# Variants of a minibinder against 8-oxo-dGTP diphosphatase

The site on 8-oxo-dGTP diphosphatase from Negativicoccus succinicivorans poses a mixed chemical problem: nonpolar side chains lie across strands and helices, among exposed backbone groups and charged residues. A binder has to cover this surface without stranding polar groups away from water.

Target sequence: MQRKQPRQRTMGMSVKAIIWHRGRILILQKNDRPGRHPWEFPGGGLEFGEDFAAALRREVREETGLAVEILGPVGLWNFRRHLGRPLTGVMFICRADTEEVTLSFEHLAYRWVRPEELAEYPLHASLRKALAQIRPAQLAQAAKLAQQLVGENK

Starting binder, 89 residues: MTLEELKEVLAELGKKGNAKDALEALGEQKNLTKEERKEAYKILGKIIVDSAFKASPQAKKHPAYAEALKKILYKQYLKQLEKGFKKEE

The predicted pose of the binder on its target:
């Protein structure tokens, strides 16, 4: 029995995951409209009653099959959607213990890339805007933290 | 409801880490002035930042770092919020 989804569930609040594994981050190619197919980070909108951790783990599991450790937020922004309602995105640094990804139908492909390789991909506009709001030092510090935690777990 | 009553609702939802419900409760208010709405969105920003760190067990291991990062994220939120209210003027 499926509860109906409120129209507003599309959105005041979303999460995105920068998932690290062995020095690379996961990007997914969106299965949106013909001829486009931009790349994005895993993630999506919060459902009613979810906290950030529940939403992040659910979206990552649904889209990639991965279980992740949430290391911390790295970026946060608000912006106005069509019709003026605020939409806030929170981006988290995460770690996965495996690179094995099982995509849903929402994505065509996946890649594990070094951060400097991101410029080689046609990134979704929302991802470009989110990355522009995260200072390079914040992203570099998050990468170092993720690498340290992988080494400490060996 | 009044701004003060809304603040109490937001505070309770914030203790539970329920930033989505806090956003929806604020969005349902139709009788707040623009200045009251702006103040409520500032409170929501603190709830969002605090809730994001509750999602992250690493905050317990690095409390001074977590507190510094909370301030940076909240400042980023406020900057974008101010841009949004200027566009409505």
């Amino acid at each position: 029995m499926q509860r109906k989804q409120p129209r507003q569930r599309t959105m005041g609040m979303s999460v995105k995951a920068i998932i690290w594994h062995r020095g690379r981050i996961l990007i997914l190619q969106k299965n949106d409209r013909p001829g486009r197919h931009p790349w994005e980070f895993p993630g999506g909108g919060l459902e009613f009653g979810e906290d950030f951790a529940a939403a992040l783990r659910r979206e990552v599991r649904e889209e990639t099959g991965l279980a992740v450790e949430i290391l911390g937020p790295v970026g946060l922004w608000n912006f106005r959607r069509h019709l003026g309602r605020p939409l806030t995105g929170v981006m988290f640094i995460c770690r996965a213990d495996t690179e094995e990804v099982t995509l849903s139908f929402e994505h065509l492909a996946y890649r594990w890339v070094r951060p400097e390789e991101l410029a080689e991909y046609p990134l979704h506009a929302s991802l470009r805007k989110a990355l522009a709001q995260i200072r390079p030092a914040q992203l570099a510090q998050a990468a170092k933290l993720a690498q340290q935690l992988v080494g400490e777990n060996k | 409801m009044t701004l003060e009553e809304l603040k109490e609702v937001l505070a309770e939802l914030g203790k539970k880490g329920n930033a989505k419900d806090a956003l929806e409760a604020l969005g349902e208010q139709k009788n707040l002035t623009k200045e009251e709405r702006k103040e409520a969105y500032k409170i929501l920003g603190k709830i969002i930042v605090d809730s994001a760190f509750k999602a992250s067990p690493q905050a317990k291991k690095h409390p001074a770092y977590a507190e510094a990062l909370k301030k940076i994220l909240y400042k980023q939120y406020l900057k974008q919020l101010e841009k949004g209210f200027k566009k409505e003027e």

Each round ranks a variant against the running best, from which it is made. All structures are computed, and every effect reported is a prediction rather than a measurement.

## Helices 5, 2 and 3

Round 1 tests Q80K in binder helix 5, where the glutamine rests against target N78. The Q80K variant shows essentially no predicted gain or loss, and the starting design stays. The lysine touches target F79 and hydrogen-bonds to target Q133, apparently an even exchange.

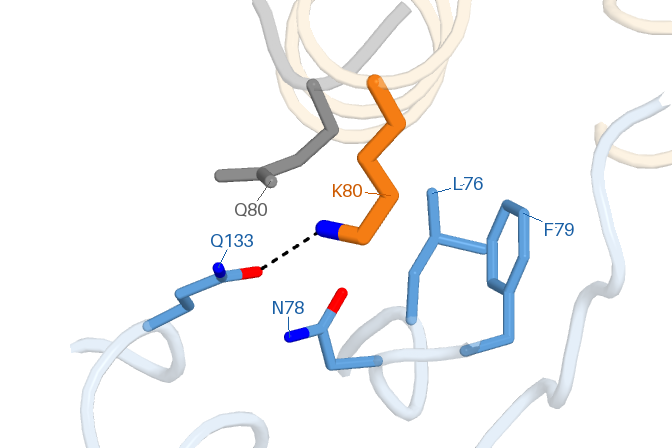
Q80K beside target L76, N78, F79 and Q133, with the old side chain gray, the new one orange and target residues blue. Each close-up shows one of several predicted models, with close polar atoms joined by dashes; some don't hold up in repeat predictions, and the text doesn't count them.

Round 2 tests A19P in helix 2, where the alanine touches target F52. Carrying A19P, the modelled complex appears more stable, and this variant becomes the running best. The proline keeps that contact, and binder S56 gains a hydrogen bond to the backbone of target L71. Proline may steady the start of the helix by restricting its backbone.

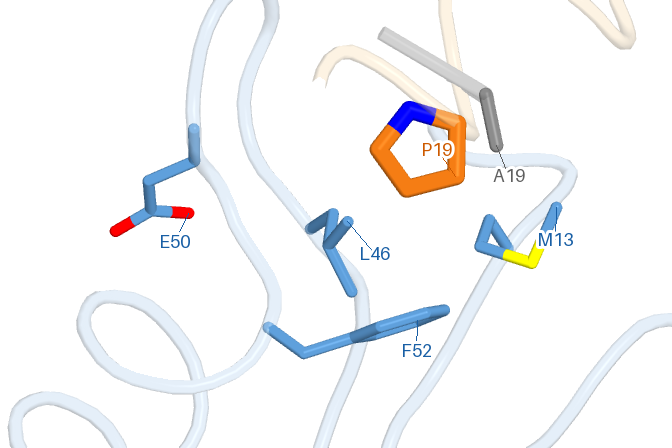
A19P with target M13, L46, E50 and F52.

Round 3 combines P19M, A52Y and S56G. Binder P19 touches target F52, binder A52 sits against target F52, P73 and F92, and the loop serine hydrogen-bonds to the backbone of target I70 and L71. With these edits applied, predicted binding is greatly reduced, and none is kept. No reliable pose emerges, so crowding by tyrosine and loss of the serine's bonds are only possible explanations.

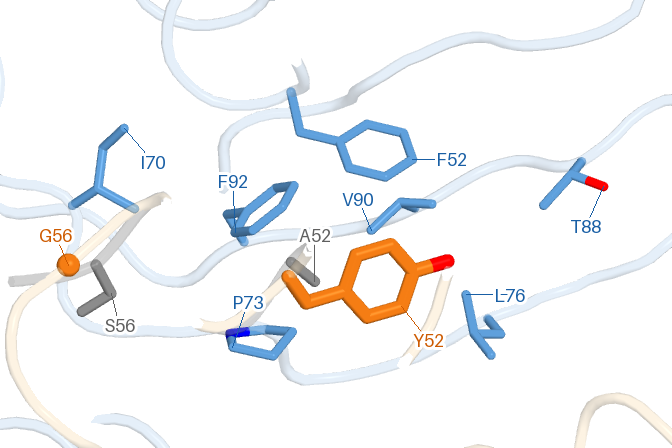
A52Y and S56G near target F52, I70, P73 and F92.

## Helices 4 and 5 and the loop between them

Round 4 tests Q58N in helix 4, where the glutamine hydrogen-bonds to target E69. When Q58N enters the running best, predicted binding holds steady, and the edit is set aside. The shorter amide makes the same bond, which probably explains the tie.

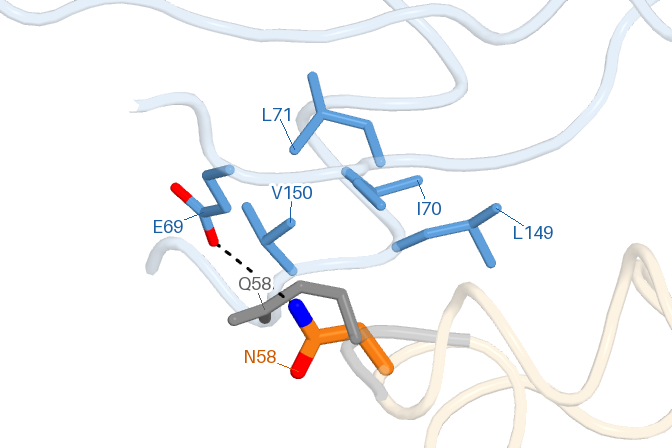
Q58N with target E69, I70 and L71.

Round 5 tests Y65F in helix 5, where the tyrosine grazes target L145. The Y65F variant is predicted to bind about equally well and is not kept. The phenylalanine makes no lasting target contact, suggesting that this position contributes little.

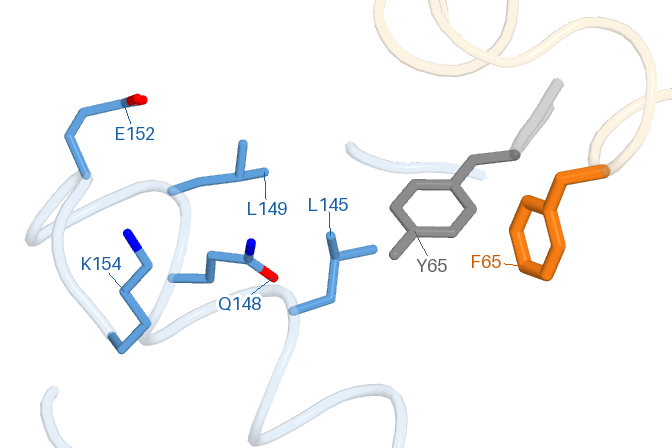
Y65F near target L145, Q148 and L149.

Round 6 combines L69A, K79E and K87E in helix 5. The leucine brushes target P73, binder K79 lies near the likewise positive target R135, and binder K87 touches target L83. Carrying all three, the modelled complex appears as stable as the running best, which stays. None of the new residues holds a target contact. Relief of charge repulsion may offset lost packing, but the effects cannot be separated.

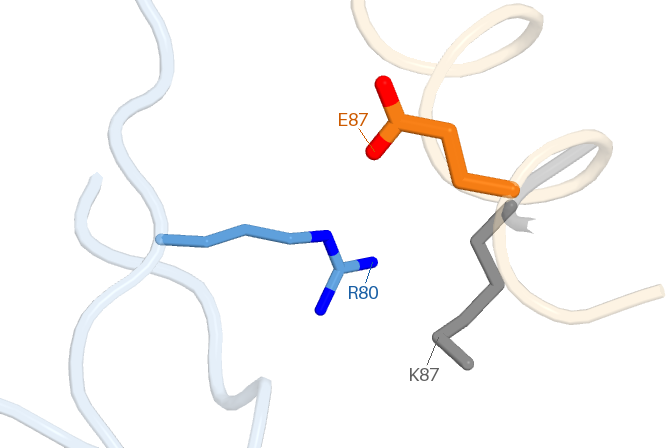
K87E near target R80, with the old binder laid onto the new pose.

Round 7 tests H62F in the loop, where the histidine skims target L149. With H62F applied, binding is expected to be maintained, and histidine stays. The phenylalanine lies against target L145, but binder S56 loses its bond to target L71, perhaps cancelling any benefit.

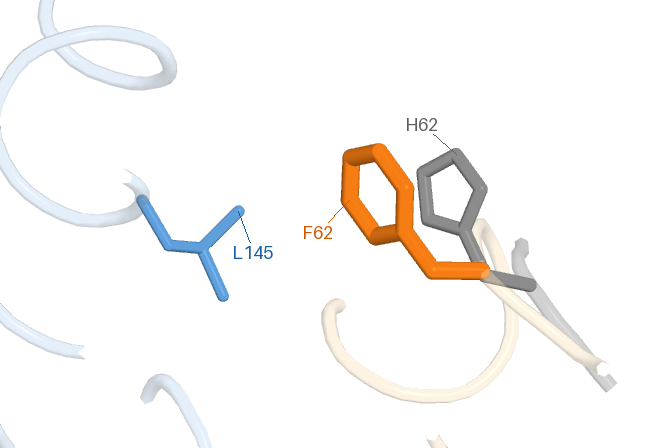
H62F beside target L145, with the old binder laid onto the new pose.

## Helices 3 and 4 against the target strands

Round 8 tests A52L in helix 3, where the alanine nestles against target F52, P73 and F92. When A52L is introduced, predicted binding declines sharply, and the edit is dropped. The leucine keeps those neighbors and reaches target V90, but binder Q58 loses its bond to target E69 and binder K20 leaves target M13. The extra bulk probably wedges the partners apart, which would also fit the tyrosine variant in round 3.

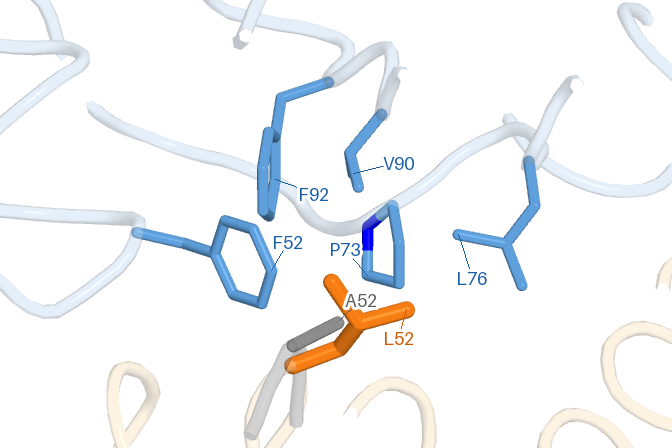
A52L among target F52, P73, V90 and F92.

Round 9 combines I48R in helix 3 with I72V and L81V in helix 5. Binder I48 lies against target M13 and F52, while the other two graze target Q138 and P86, respectively. This variant is predicted to bind far worse and is dropped. The arginine touches target M13 and T88 and hydrogen-bonds to the backbone of target W77 and G89, but leaves target F52. Binder V72 meets target Q138, and binder V81 has no stable partner. Burying a charge in a nonpolar patch is a plausible cost, though no edit is isolated.

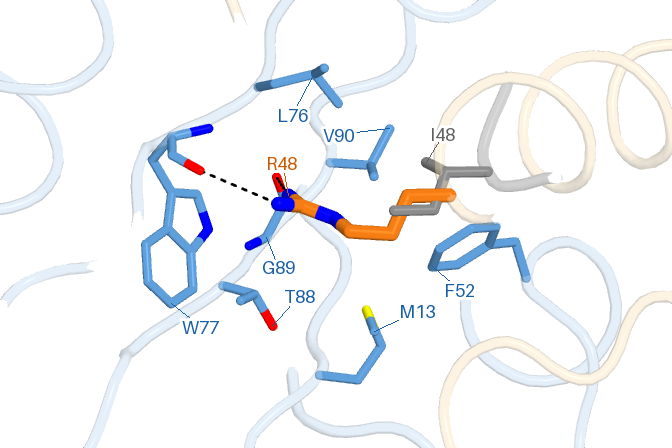
I48R with target M13, F52, W77, T88 and G89.

Round 10 tests Q58K at the glutamine that hydrogen-bonds to target E69. Carrying Q58K, the modelled complex appears as stable as the running best, so glutamine stays. The lysine forms a salt bridge with the same glutamate. Together with round 4, this suggests that several polar partners serve equally well.

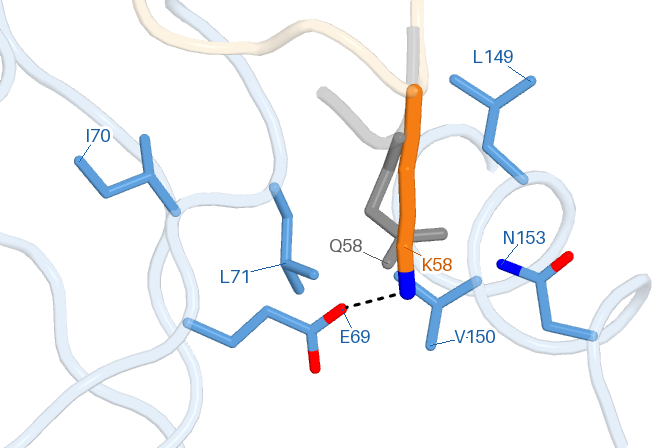
Q58K with target E69, I70 and L71.

Round 11 combines I48W, H62D and L73V. The isoleucine touches target M13 and F52, the histidine skims target L149, and the helix 5 leucine covers target P73 and G75. With these edits applied, predicted binding is greatly reduced, and all are discarded. The tryptophan adds target L76 and T88, the valine shifts to target V74, G75 and L76, and the aspartate holds no contact. Binder A55 loses target F52 and F92, so the large ring may displace helix 3, although the other edits could share the blame.

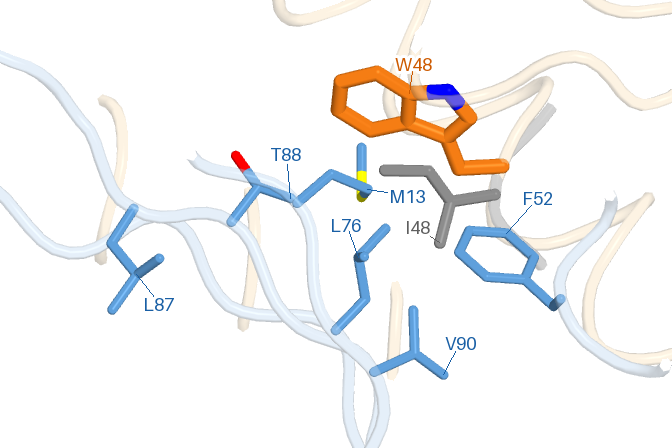
I48W among target M13, F52, L76 and T88.

## Helix 2 and the target loops

Round 12 tests L23I, where the leucine lies against target G12 and M13. When L23I is introduced, predicted binding declines, and leucine stays. The isoleucine meets target M11 and M13, while binder K20 loses target M13 and binder Y41 loses target P86. Branching nearer the backbone may alter how the helix seats.

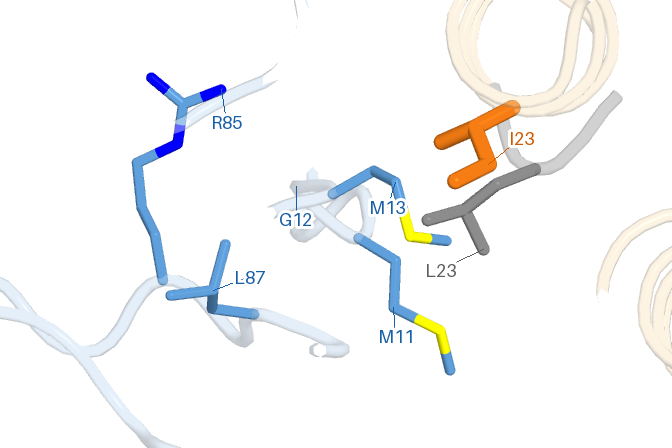
L23I with target M11, G12 and M13.

Round 13 tests K20H, where the lysine runs along target M13, L46, E47 and F48. The K20H variant brings no clear predicted gain or loss and is set aside. The histidine touches the same residues, suggesting that coverage matters more here than a full positive charge.

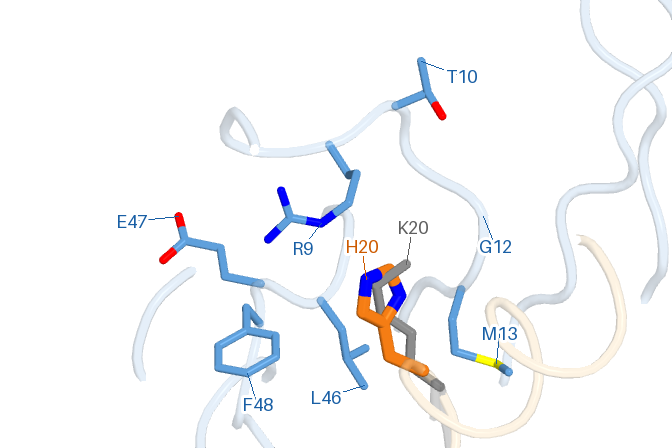
K20H beside target M13, L46, E47 and F48.

## Polar positions on helices 5 and 2

Round 14 tests Q76R in helix 5, where the glutamine lightly touches target G75, L76, Q133 and Q138. Carrying Q76R, the modelled complex appears as stable as the running best, which is retained. The arginine hydrogen-bonds to target Q138 and the backbone of target Q133, but repulsion from nearby target R135 may offset those bonds.

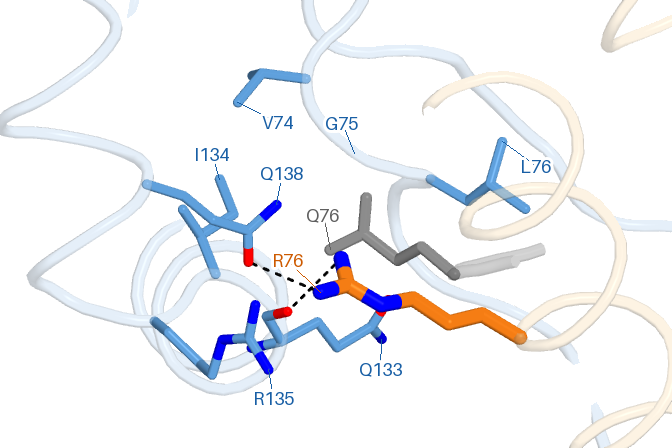
Q76R with target Q133, R135 and Q138.

Round 15 tests the opposite charge, Q76E, at the same loosely engaged glutamine. With Q76E applied, predicted binding is maintained, and glutamine again stays. The glutamate rests against target Q133. Tolerance of either charge suggests a position that remains largely exposed to water.

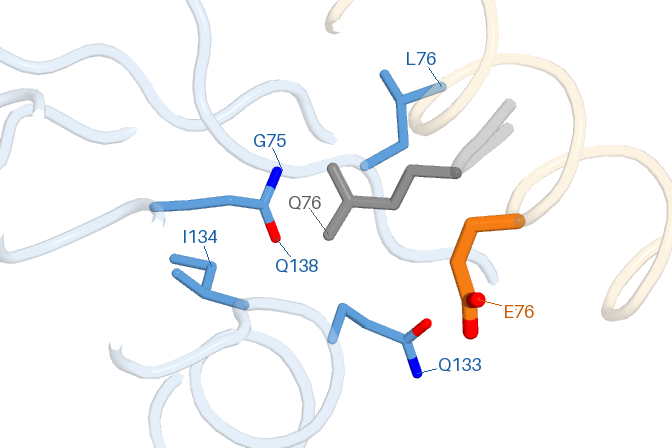
Q76E near target L76, Q133 and Q138.

Round 16 tests D21N in helix 2, where the aspartate touches target F48. When D21N is introduced, predicted binding holds steady, and the edit is not kept. The asparagine preserves that contact and hydrogen-bonds to the backbone of target G49, perhaps merely replacing a bond to water.

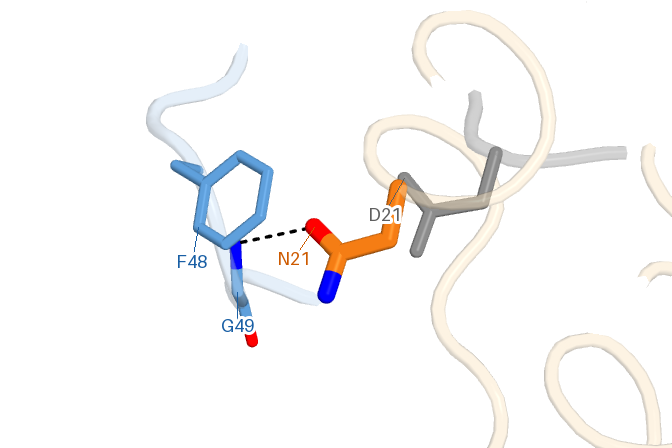
D21N with target F48 and G49.

## The faces of helices 3 and 2

Round 17 tests F53I in helix 3, where the phenylalanine leans on target P73. The F53I variant is predicted to bind better and becomes the running best. The isoleucine keeps that contact. Binder N18, L69 and L73 gain target G49, P73 and L76, respectively, though binder Y41 loses target P86. The smaller side chain may let neighboring helices settle closer.

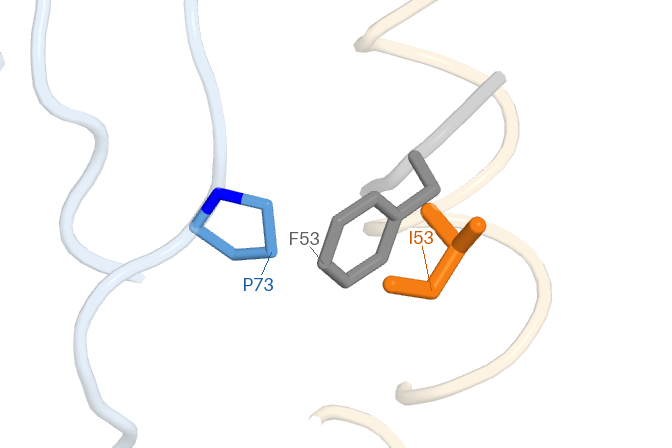
F53I beside target P73.

Round 18 combines G17N in a loop, L23Y in helix 2 and V49F in helix 3. The glycine grazes target E50 and D51, the leucine touches target G12 and M13, and the valine scarcely reaches target L76. Carrying all three, the modelled complex appears more stable than the running best, and they are kept. The asparagine hydrogen-bonds to target D51, the tyrosine adds target L87 to the leucine's contacts, and the phenylalanine settles against target L76. Binder E24 also gains a salt bridge with target R85. Broader coverage probably helps, but the credit belongs to the set.

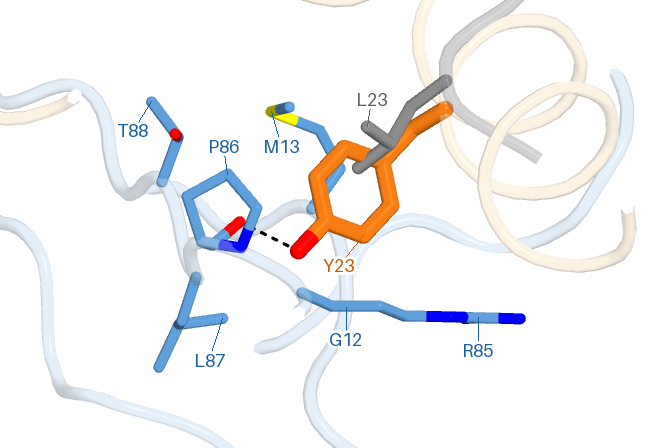
L23Y with target G12, M13, R85 and L87.

## The whole interface

The best design overall carries G17N, A19P, L23Y, V49F and F53I. It is predicted to bind far better than the start, with a confidently modelled interface.

Final sequence: MTLEELKEVLAELGKKNNPKDAYEALGEQKNLTKEERKEAYKILGKIIFDSAIKASPQAKKHPAYAEALKKILYKQYLKQLEKGFKKEE

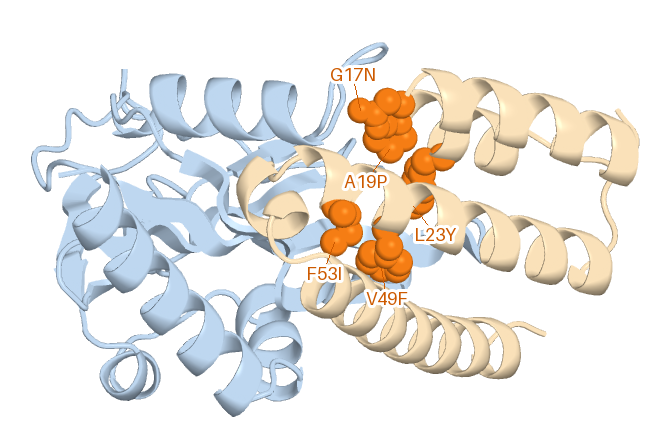
The final complex, with the target pale blue, the binder pale orange and side chains that differ from the start as orange spheres.

The predictions favor a close-fitting nonpolar face on helix 3, set against target M13, F52, P73 and F92. On the binder, that means isoleucine at 48 and 53 and a small alanine at 52. Leucine at 52 is best avoided, and charge or bulk at 48 is suspect, though tested only in combinations.

Around this core, they favor proline at binder position 19 and, as a group, asparagine at 17 with aromatic rings at 23 and 49. Isoleucine at 23 is disfavored. Binder S56 and Q58 supply polar links to a target strand, with either an amide or lysine serving at 58. The replacements tried at binder positions 20, 21, 65, 76 and 80 change predicted binding little, even when they add hydrogen bonds, so the fit of the core appears to matter more than extra polar contacts at the rim.